# A helical minibinder against a haloarchaeal SWIM domain protein

A surface that mixes exposed hydrophobic groups with charges of both signs poses an awkward chemical problem. A partner must cover the greasy side chains while leaving each nearby charge either in water or beside a suitable polar group. The site considered here, on a SWIM-type domain-containing protein from Halobacteria, was of this kind, and its partner was an 84-residue minibinder with three helices. All structures and binding effects described here were computed, and none was measured.

Target sequence: MPSVTPLDFAAKRDSESASWTRADPEAALIERLSWDTWLVTLPDSDDVHEVSLHRDHGALNGECKVRETGEQCPARKYRDADEPCAHLCTIRKALVFNDEADDGTTIEVFERDDVEVAAADAHIEDAMADGGVRQ

Starting binder: SRRYLLERIRNVLDYYLEEFGGEAGREFSREELKSLVESLEKNLDEFIRRVEMREGKEKAERRKGNVKRLIRQFKELMEREDAQ

Computed backbone of the complex, before any changes:
């Protein structure tokens, strides 16, 4: 059954593609919209992109759209479905290295089915990260 | 919390496996997570050296600290659960 193609971040990293090398979560502006969605602005652009990323049985699936128009990210439009853009690679790096979004929330990815909220730490519940994670 | 910590470890392990030629992008059992974290810990210096080659020394040092903290938190969680 054809479905969403998992993103191949490893290929972009291994080839040192521009999508990977330009991705810098410390230099980008990242704001969380929901549990699986962020606004990303790369340091060399004024364009704001809406980036989503989630796991589906462990594989990473996601999208990147120009926020203002809702159109697919130009860097992805004429490429294979498994090729992430620099915006997606930025979130990917943030997930691995535990970087924070510019609003102070942690950047985390979850399985799409996971709606359970951890209550072990009050700051997690108070920081709206749980609320943002759950939408 | 347990769920958030496990997801953060999975994110690092996916990256680690991709970098070292392992099978990433799948679900891991609890025992697999423990084994993979042990592997990451044993190879942490080489893992971080590869981060340094790609991203520079300053980012690599900060990221090493973050990964070490996650590993420590994971091991503490496993110890608590094993003690029942």

In the starting model, binder helix 1 ran past the target's Arg55, Leu95, Val96 and Arg13, while helices 2 and 3 met the target's Phe97 and the charges around it. Each step mutated the working design, meaning the best binder so far, and was judged against it.

## The hydrophobic patch and the target's Arg55

Step 1, Tyr15Trp, gave a complex predicted to be far looser than the starting one. The binder's Tyr15, on helix 1, nestled against the target's Arg13, Trp20, Val96 and Phe97. Tryptophan kept these neighbours and also reached the target's Lys93, so no lost contact explained the result. The larger ring may have fitted the space poorly, and tyrosine was retained.

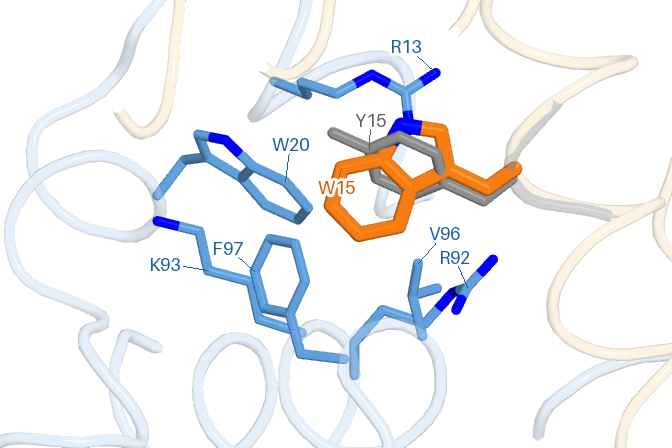
Tyr15Trp among target Arg13, Trp20, Lys93, Val96 and Phe97, with the old side chain gray, the new one orange and target residues blue. In every panel, a dashed line is a polar contact in that particular model; the description keeps to bonds found in a majority of the models.

As for Arg63Tyr in step 2, the binder ended up with better predicted binding. On helix 3, Arg63 had lain against the target's Phe97 and formed a salt bridge with its Asp99. Tyrosine gave up the bridge but covered both Val96 and Phe97, and the binder's Glu55 also settled against Phe97. Burying more of this hydrophobic patch plausibly outweighed the polar contacts lost here and elsewhere. The mutation entered the working design.

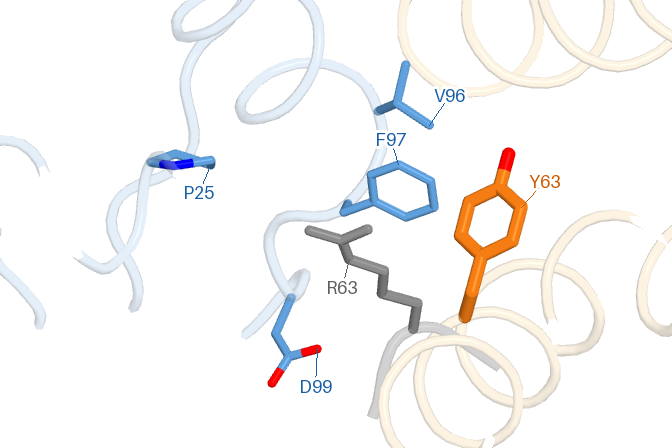
Arg63Tyr beside target Val96, Phe97 and Asp99.

In step 3, the binder bearing Arg10Gln was predicted to hold the target better than the working design did. Arg10, on helix 1, had pressed its positive charge close to the target's Arg55. Glutamine kept the contact without the charge, so relief of repulsion was a likely cause. The binder also shifted, bringing its Val12 onto the target's Val96 and its Asn11 into a backbone hydrogen bond with the target's Arg92. Gln10 was carried forward.

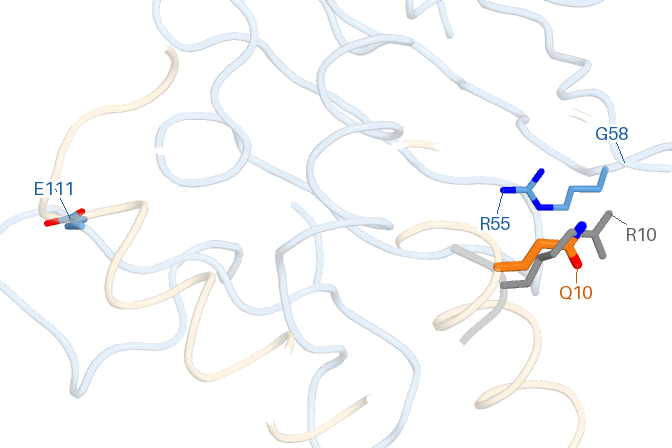
Arg10Gln with target Arg55, Gly58 and Glu111.

## The binder's loop and the acidic rim

When Glu27Leu was introduced in step 4, the modelled complex was weaker. Position 27, in the loop after binder helix 1, rested on the target's His57 with either side chain. The binder moved, however, and its Val12 and Tyr15 lost touch with the target's Val96 and Phe97, respectively. New contacts elsewhere apparently did not compensate, and glutamate stayed.

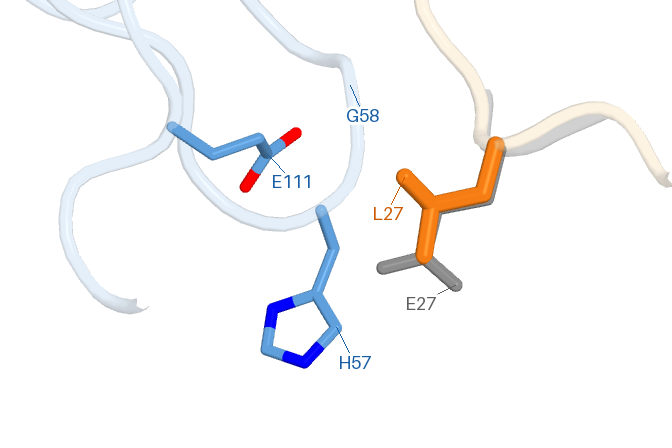
Glu27Leu near target His57, Gly58 and Glu111, with the old binder laid onto the new pose.

Step 5, Arg69Met, was computed to loosen binding. The binder's Arg69, on helix 3, had paired with the target's Asp99, whereas methionine, long but uncharged, found no lasting partner. The binder shifted, and its Asn66 lost a hydrogen bond to the backbone of the target's Phe97. The salt bridge may therefore have helped to position this helix, and arginine was kept.

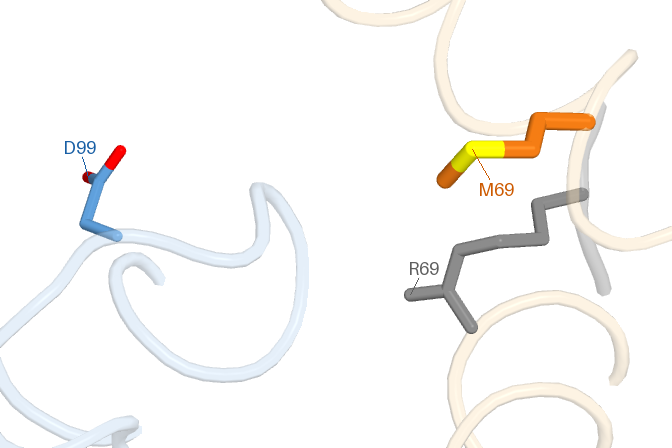
Arg69Met beside target Asp99.

As for Glu27Phe in step 6, predicted binding ended up far worse, and the mutation was dropped. The ring still lay against the target's His57, but the binder was displaced, losing the contacts from its Asn11, Val12 and Lys59 to the target's Arg92, Val96 and Asp24, respectively. Together with the leucine result, this suggested that a hydrophobic group here disturbed the seating of the helices.

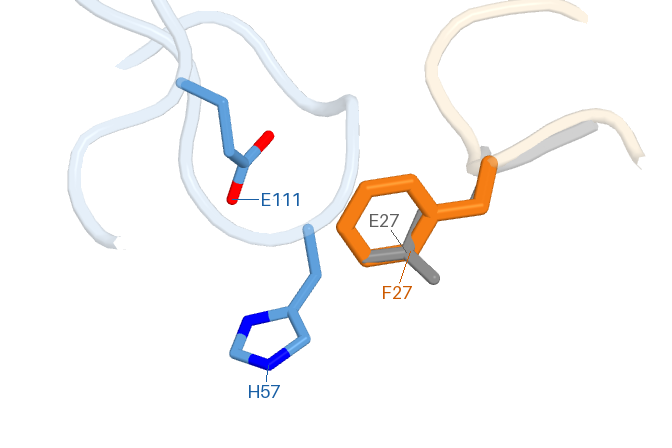
Glu27Phe near target His57 and Glu111, with the old binder superimposed on the new pose.

The binder bearing Arg69Lys, in step 7, was expected to stick about as well as the working design. Lysine preserved the salt bridge to the target's Asp99 and also leaned against that residue. Set beside methionine, it implied that positive charge mattered more than the group carrying it. With no clear gain, Arg69 remained.

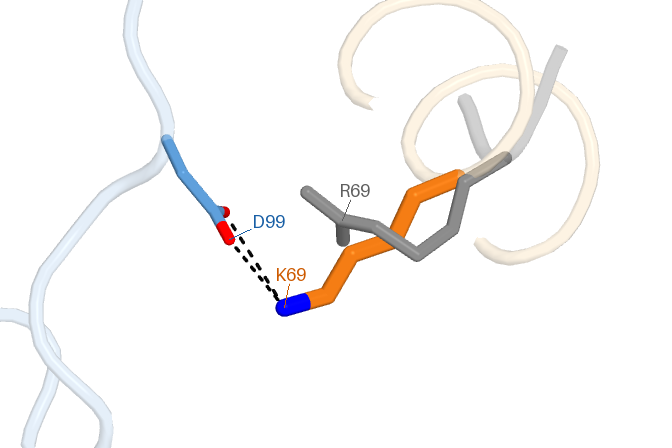
Arg69Lys beside target Asp99.

When step 8 introduced Arg54Asn, the predicted complex was weaker. From binder helix 2, Arg54 had formed a salt bridge with the target's Asp14, lain along its Arg13 and hydrogen-bonded to that residue's backbone. The shorter asparagine only grazed Arg13. Although this removed a close approach of like charges, the lost interactions were apparently worth more, and Arg54 was retained.

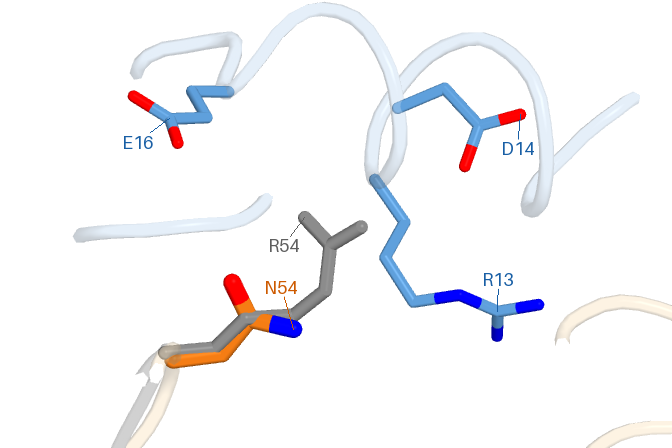
Arg54Asn with target Arg13, Asp14 and Glu16.

## Helix 1 and the target's arginines

Step 9, Glu18Trp/Asn66Met, was predicted to bind far more loosely and was set aside. On helix 1, the binder's Glu18 had bridged the target's Arg13 and Arg92. Tryptophan lay against the target's Ala10 and Arg13 and made a backbone hydrogen bond to the latter, but offered no countercharge. On helix 3, Met66 traded a hydrogen bond to the backbone of the target's Phe97 for packing against Phe97 and Asp99. Either loss of polar pairing could have been responsible.

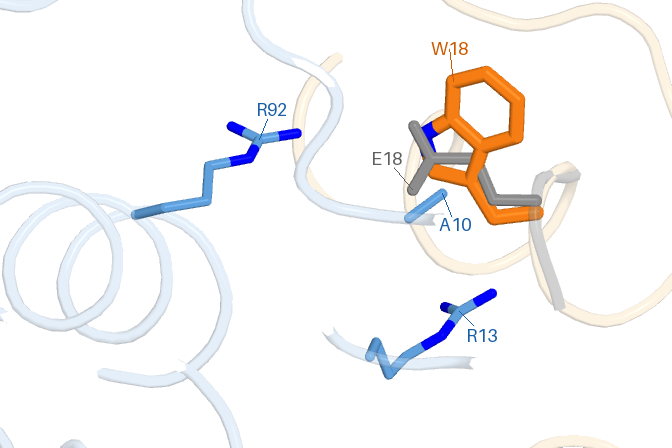
Glu18Trp among target Ala10, Arg13 and Arg92.

As for Asn11Asp/Glu79Ala in step 10, the binder was predicted to bind better. Aspartate, nearly identical in shape to asparagine, turned a hydrogen bond with the target's Arg55 into a salt bridge while preserving the contacts with its Arg92 and Leu95. Position 79, on binder helix 3, had no steady contact with the target before or after. The new ion pair was the more evident explanation, but the mutations were not tested separately. Both joined the working design.

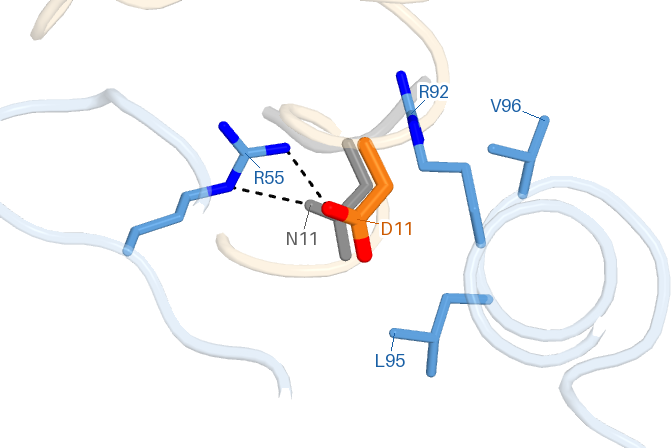
Asn11Asp with target Arg55, Arg92, Leu95 and Val96.

In step 11, the binder bearing Arg8Asp/Glu18Asp was computed to hold the target far worse and was discarded. The binder's Arg8 had rested on the target's Leu95, and its Glu18 had reached the target's Arg13 and Arg92. The variant could not be placed reliably, so its contacts were unknown. Aspartate may have been too short for either role, or the charge reversal at position 8 may have been costly.

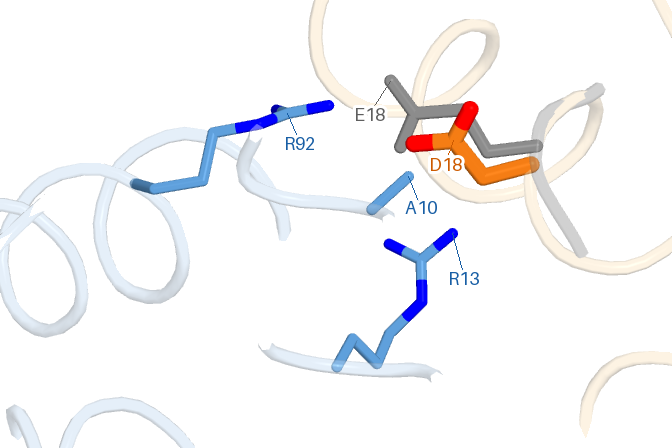
Glu18Asp near target Ala10, Arg13 and Arg92, with the variant laid onto the earlier design's pose.

## The margins of the interface

When Lys59Tyr was introduced in step 12, the modelled complex was far weaker. Lys59, on binder helix 3, had formed a salt bridge with the target's Asp24. Tyrosine made a hydrogen bond there instead and lay against the target's Glu26 and Phe97. The binder shifted and gained other contacts, but its Val12 left the target's Val96 and its Glu18 parted from the target's Arg92. A flexible cation seemed better suited to this acidic loop, and lysine stayed.

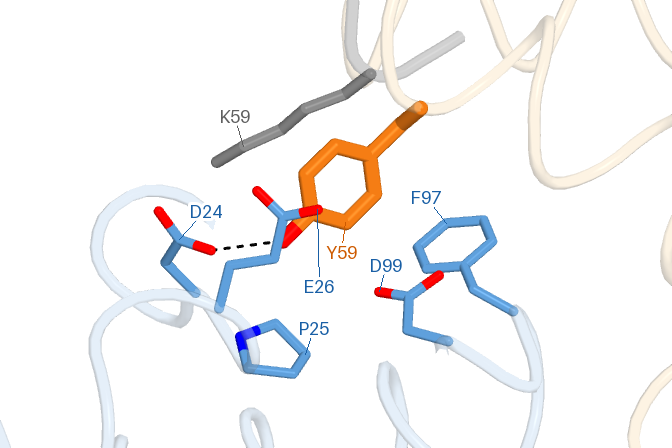
Lys59Tyr with target Asp24, Glu26 and Phe97.

Step 13, Glu27Ala, came out looser in the prediction and was not kept. Alanine replaced packing against the target's His57 with a hydrogen bond between their backbones. The binder again moved, separating its Arg3, Val12 and Glu18 from the target's Trp35, Val96 and Arg92, respectively. Since a small residue also fared poorly, bulk alone could not explain the sensitivity of this position.

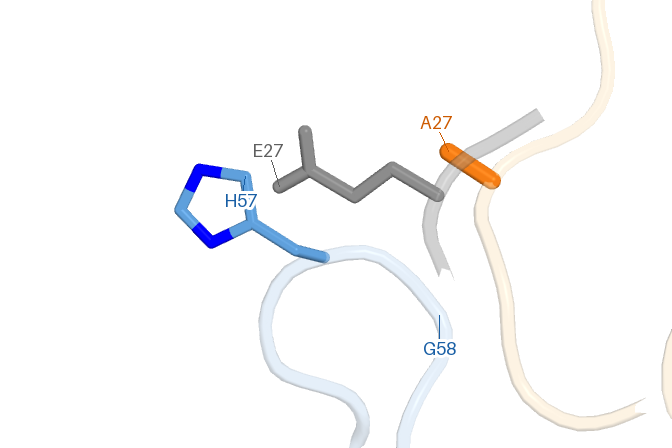
Glu27Ala beside target His57 and Gly58.

As for Ser1Tyr in step 14, computed binding ended up far worse. Neither residue at the binder's amino terminus made a persistent contact with the target, so the contacts left this large effect unexplained. Serine was retained.

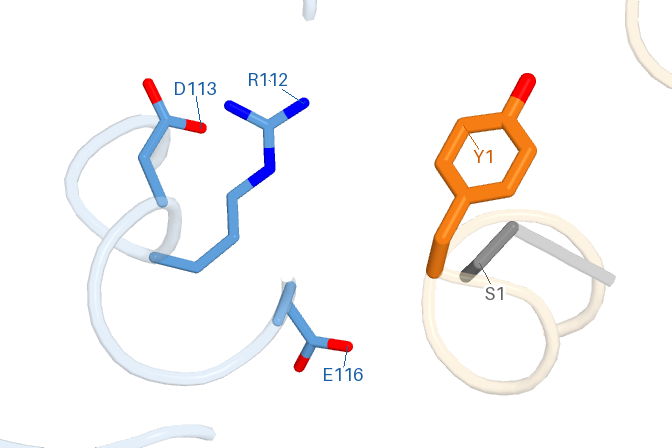
Ser1Tyr with target Arg112, Asp113 and Glu116.

The binder bearing Glu55Gln, in step 15, was predicted to stick about as well as the working design. On helix 2, the neutral amide lost the salt bridge to the target's Lys93 and merely brushed its Phe97, while the binder's Tyr63 gained a hydrogen bond to the target's Glu26. Either the bridge contributed little or the new bond offset its loss. Glu55 remained.

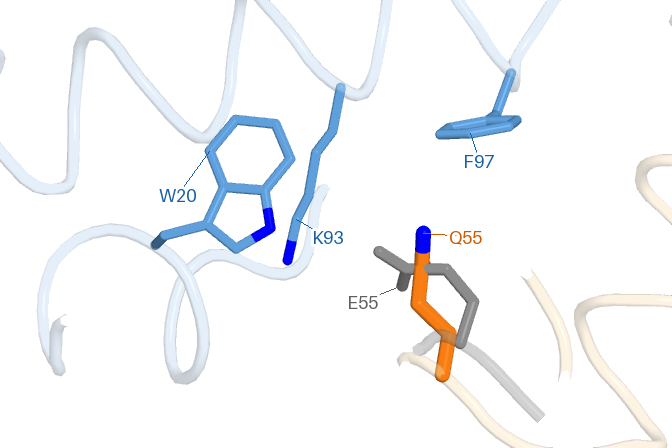
Glu55Gln among target Trp20, Lys93 and Phe97.

When step 16 introduced Glu19Lys, the predicted complex was far weaker, and no dependable binding arrangement emerged. The binder's Glu19, on helix 1, had paired with the target's Arg13 despite lying near the target's Asp14. Lysine might have suited that aspartate, but it presumably turned attraction to the arginine into repulsion. Glutamate was kept.

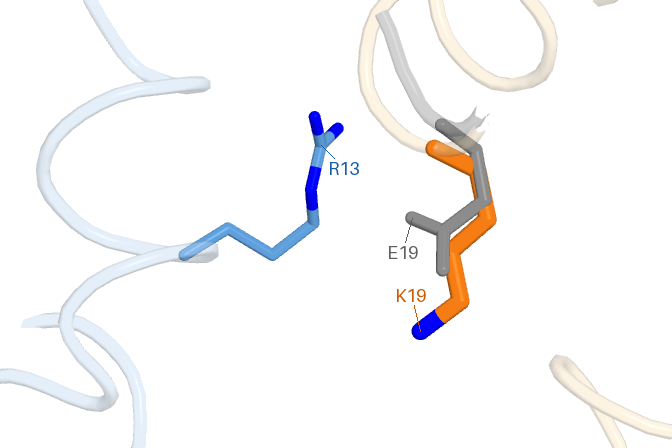
Glu19Lys beside target Arg13.

## The target's segment from Arg55 to Ala59

Step 17, Glu7Ala/Glu27Asp, was expected to loosen the complex and was not adopted. On binder helix 1, position 7 exchanged contact with the target's Trp35 for contact with its Phe110. In the loop, Asp27 stayed against the target's His57 and gained hydrogen bonds to the backbone of His57 and Gly58, but brought its charge near the target's Glu111. The binder shifted, lifting its Arg8 and Val12 off the target's Leu95 and Val96. The cost could not be assigned to either mutation alone.

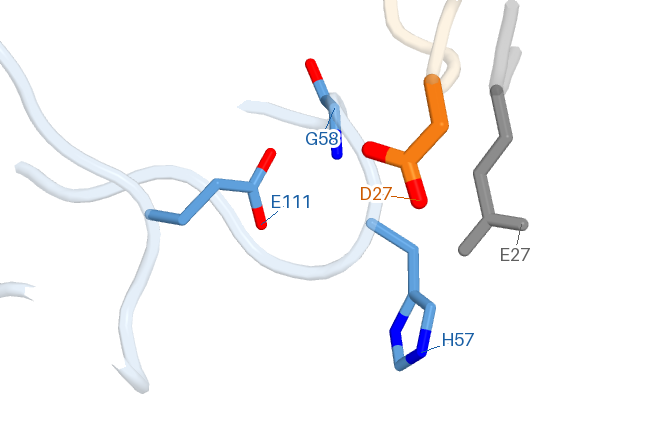
Glu27Asp with target His57, Gly58 and Glu111.

As for Ser1Trp/Gly25Val in step 18, predicted binding ended up far worse, leaving the working design unchanged. The binder's Gly25 had made a backbone-to-backbone hydrogen bond with the target's Ala59, whereas valine rested on the target's Gly58 in a shifted complex. Glycine allows loop conformations that a branched residue resists, which could explain the lost bond. Trp1 had no steady target contact, but the earlier result with tyrosine meant it could not be presumed harmless.

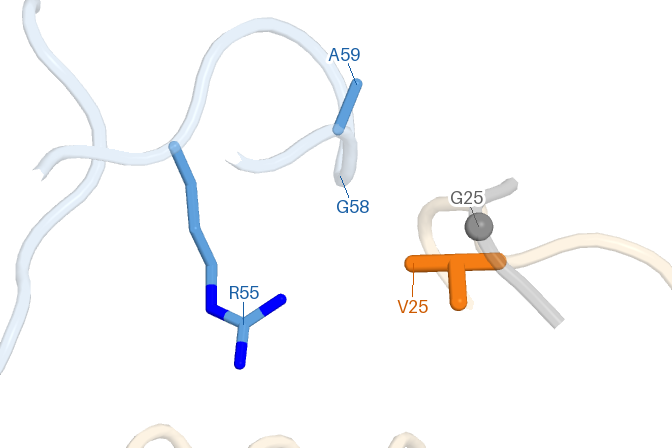
Gly25Val near target Arg55, Gly58 and Ala59.

In step 19, the binder bearing Gln10Ser was predicted to hold the target less well than the working design. Serine still touched the target's Arg55 and added a backbone hydrogen bond to it, so the contacts gave no clear reason for the decline. Glutamine's longer side chain may have covered the arginine more fully, and it was retained.

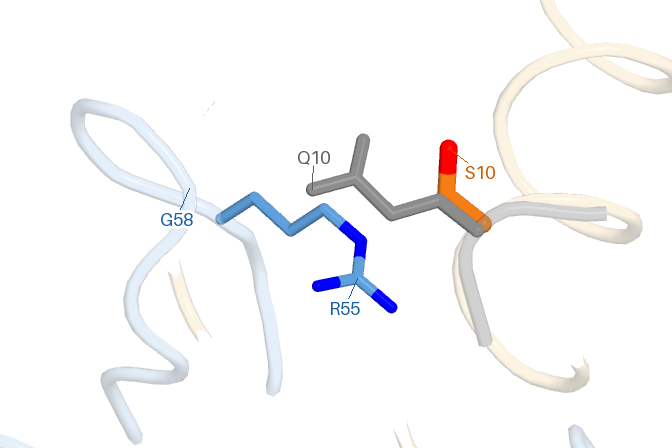
Gln10Ser beside target Arg55 and Gly58.

## The interface as a whole

The best design was the one reached in step 10, carrying Arg10Gln/Asn11Asp/Arg63Tyr/Glu79Ala. It was predicted to bind far better than the starting binder, and its interface was modelled with confidence.

Final binder: SRRYLLERIQDVLDYYLEEFGGEAGREFSREELKSLVESLEKNLDEFIRRVEMREGKEKAERYKGNVKRLIRQFKELMAREDAQ

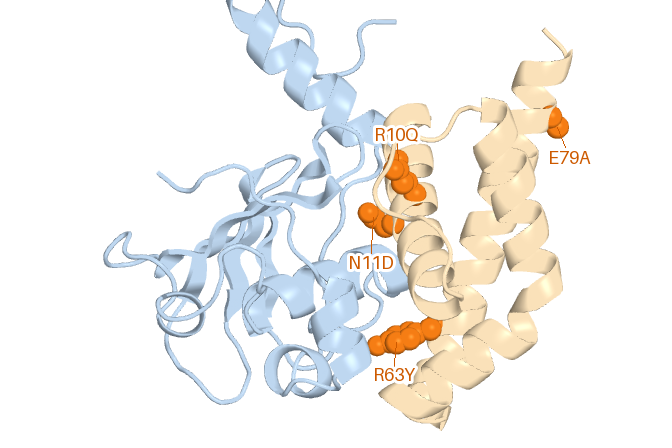
The final complex, with the target pale blue, the binder pale orange and side chains that differ from the start shown as orange spheres.

The predictions favored a helix 1 that answered the target's arginines with carboxylates. The binder's Asp11 and Asp14 faced the target's Arg55, with neutral Gln10 beside them preferred to arginine or serine. The binder's Glu18 and Glu19 met the target's Arg13, and Glu18 also reached its Arg92. Around the acidic rim, the preference was for long cations at binder positions 54, 59 and 69, facing the target's Asp14, Asp24 and Asp99. The charge at binder position 55 appeared dispensable.

Over the target's Val96 and Phe97, the predictions favored tyrosines at binder positions 15 and 63, accompanied by Val12, whose contact disappeared in many of the variants modelled as weaker. In the binder's loop they favored Glu27 and, less certainly, Gly25. The changes to avoid were enlarging the ring at position 15, reversing the charge at 19, neutralizing the rim cations, and placing aromatic residues at 1, 27 or 59. Added local contacts often failed to improve predicted binding when they came at the expense of the existing charge pairs and hydrophobic fit.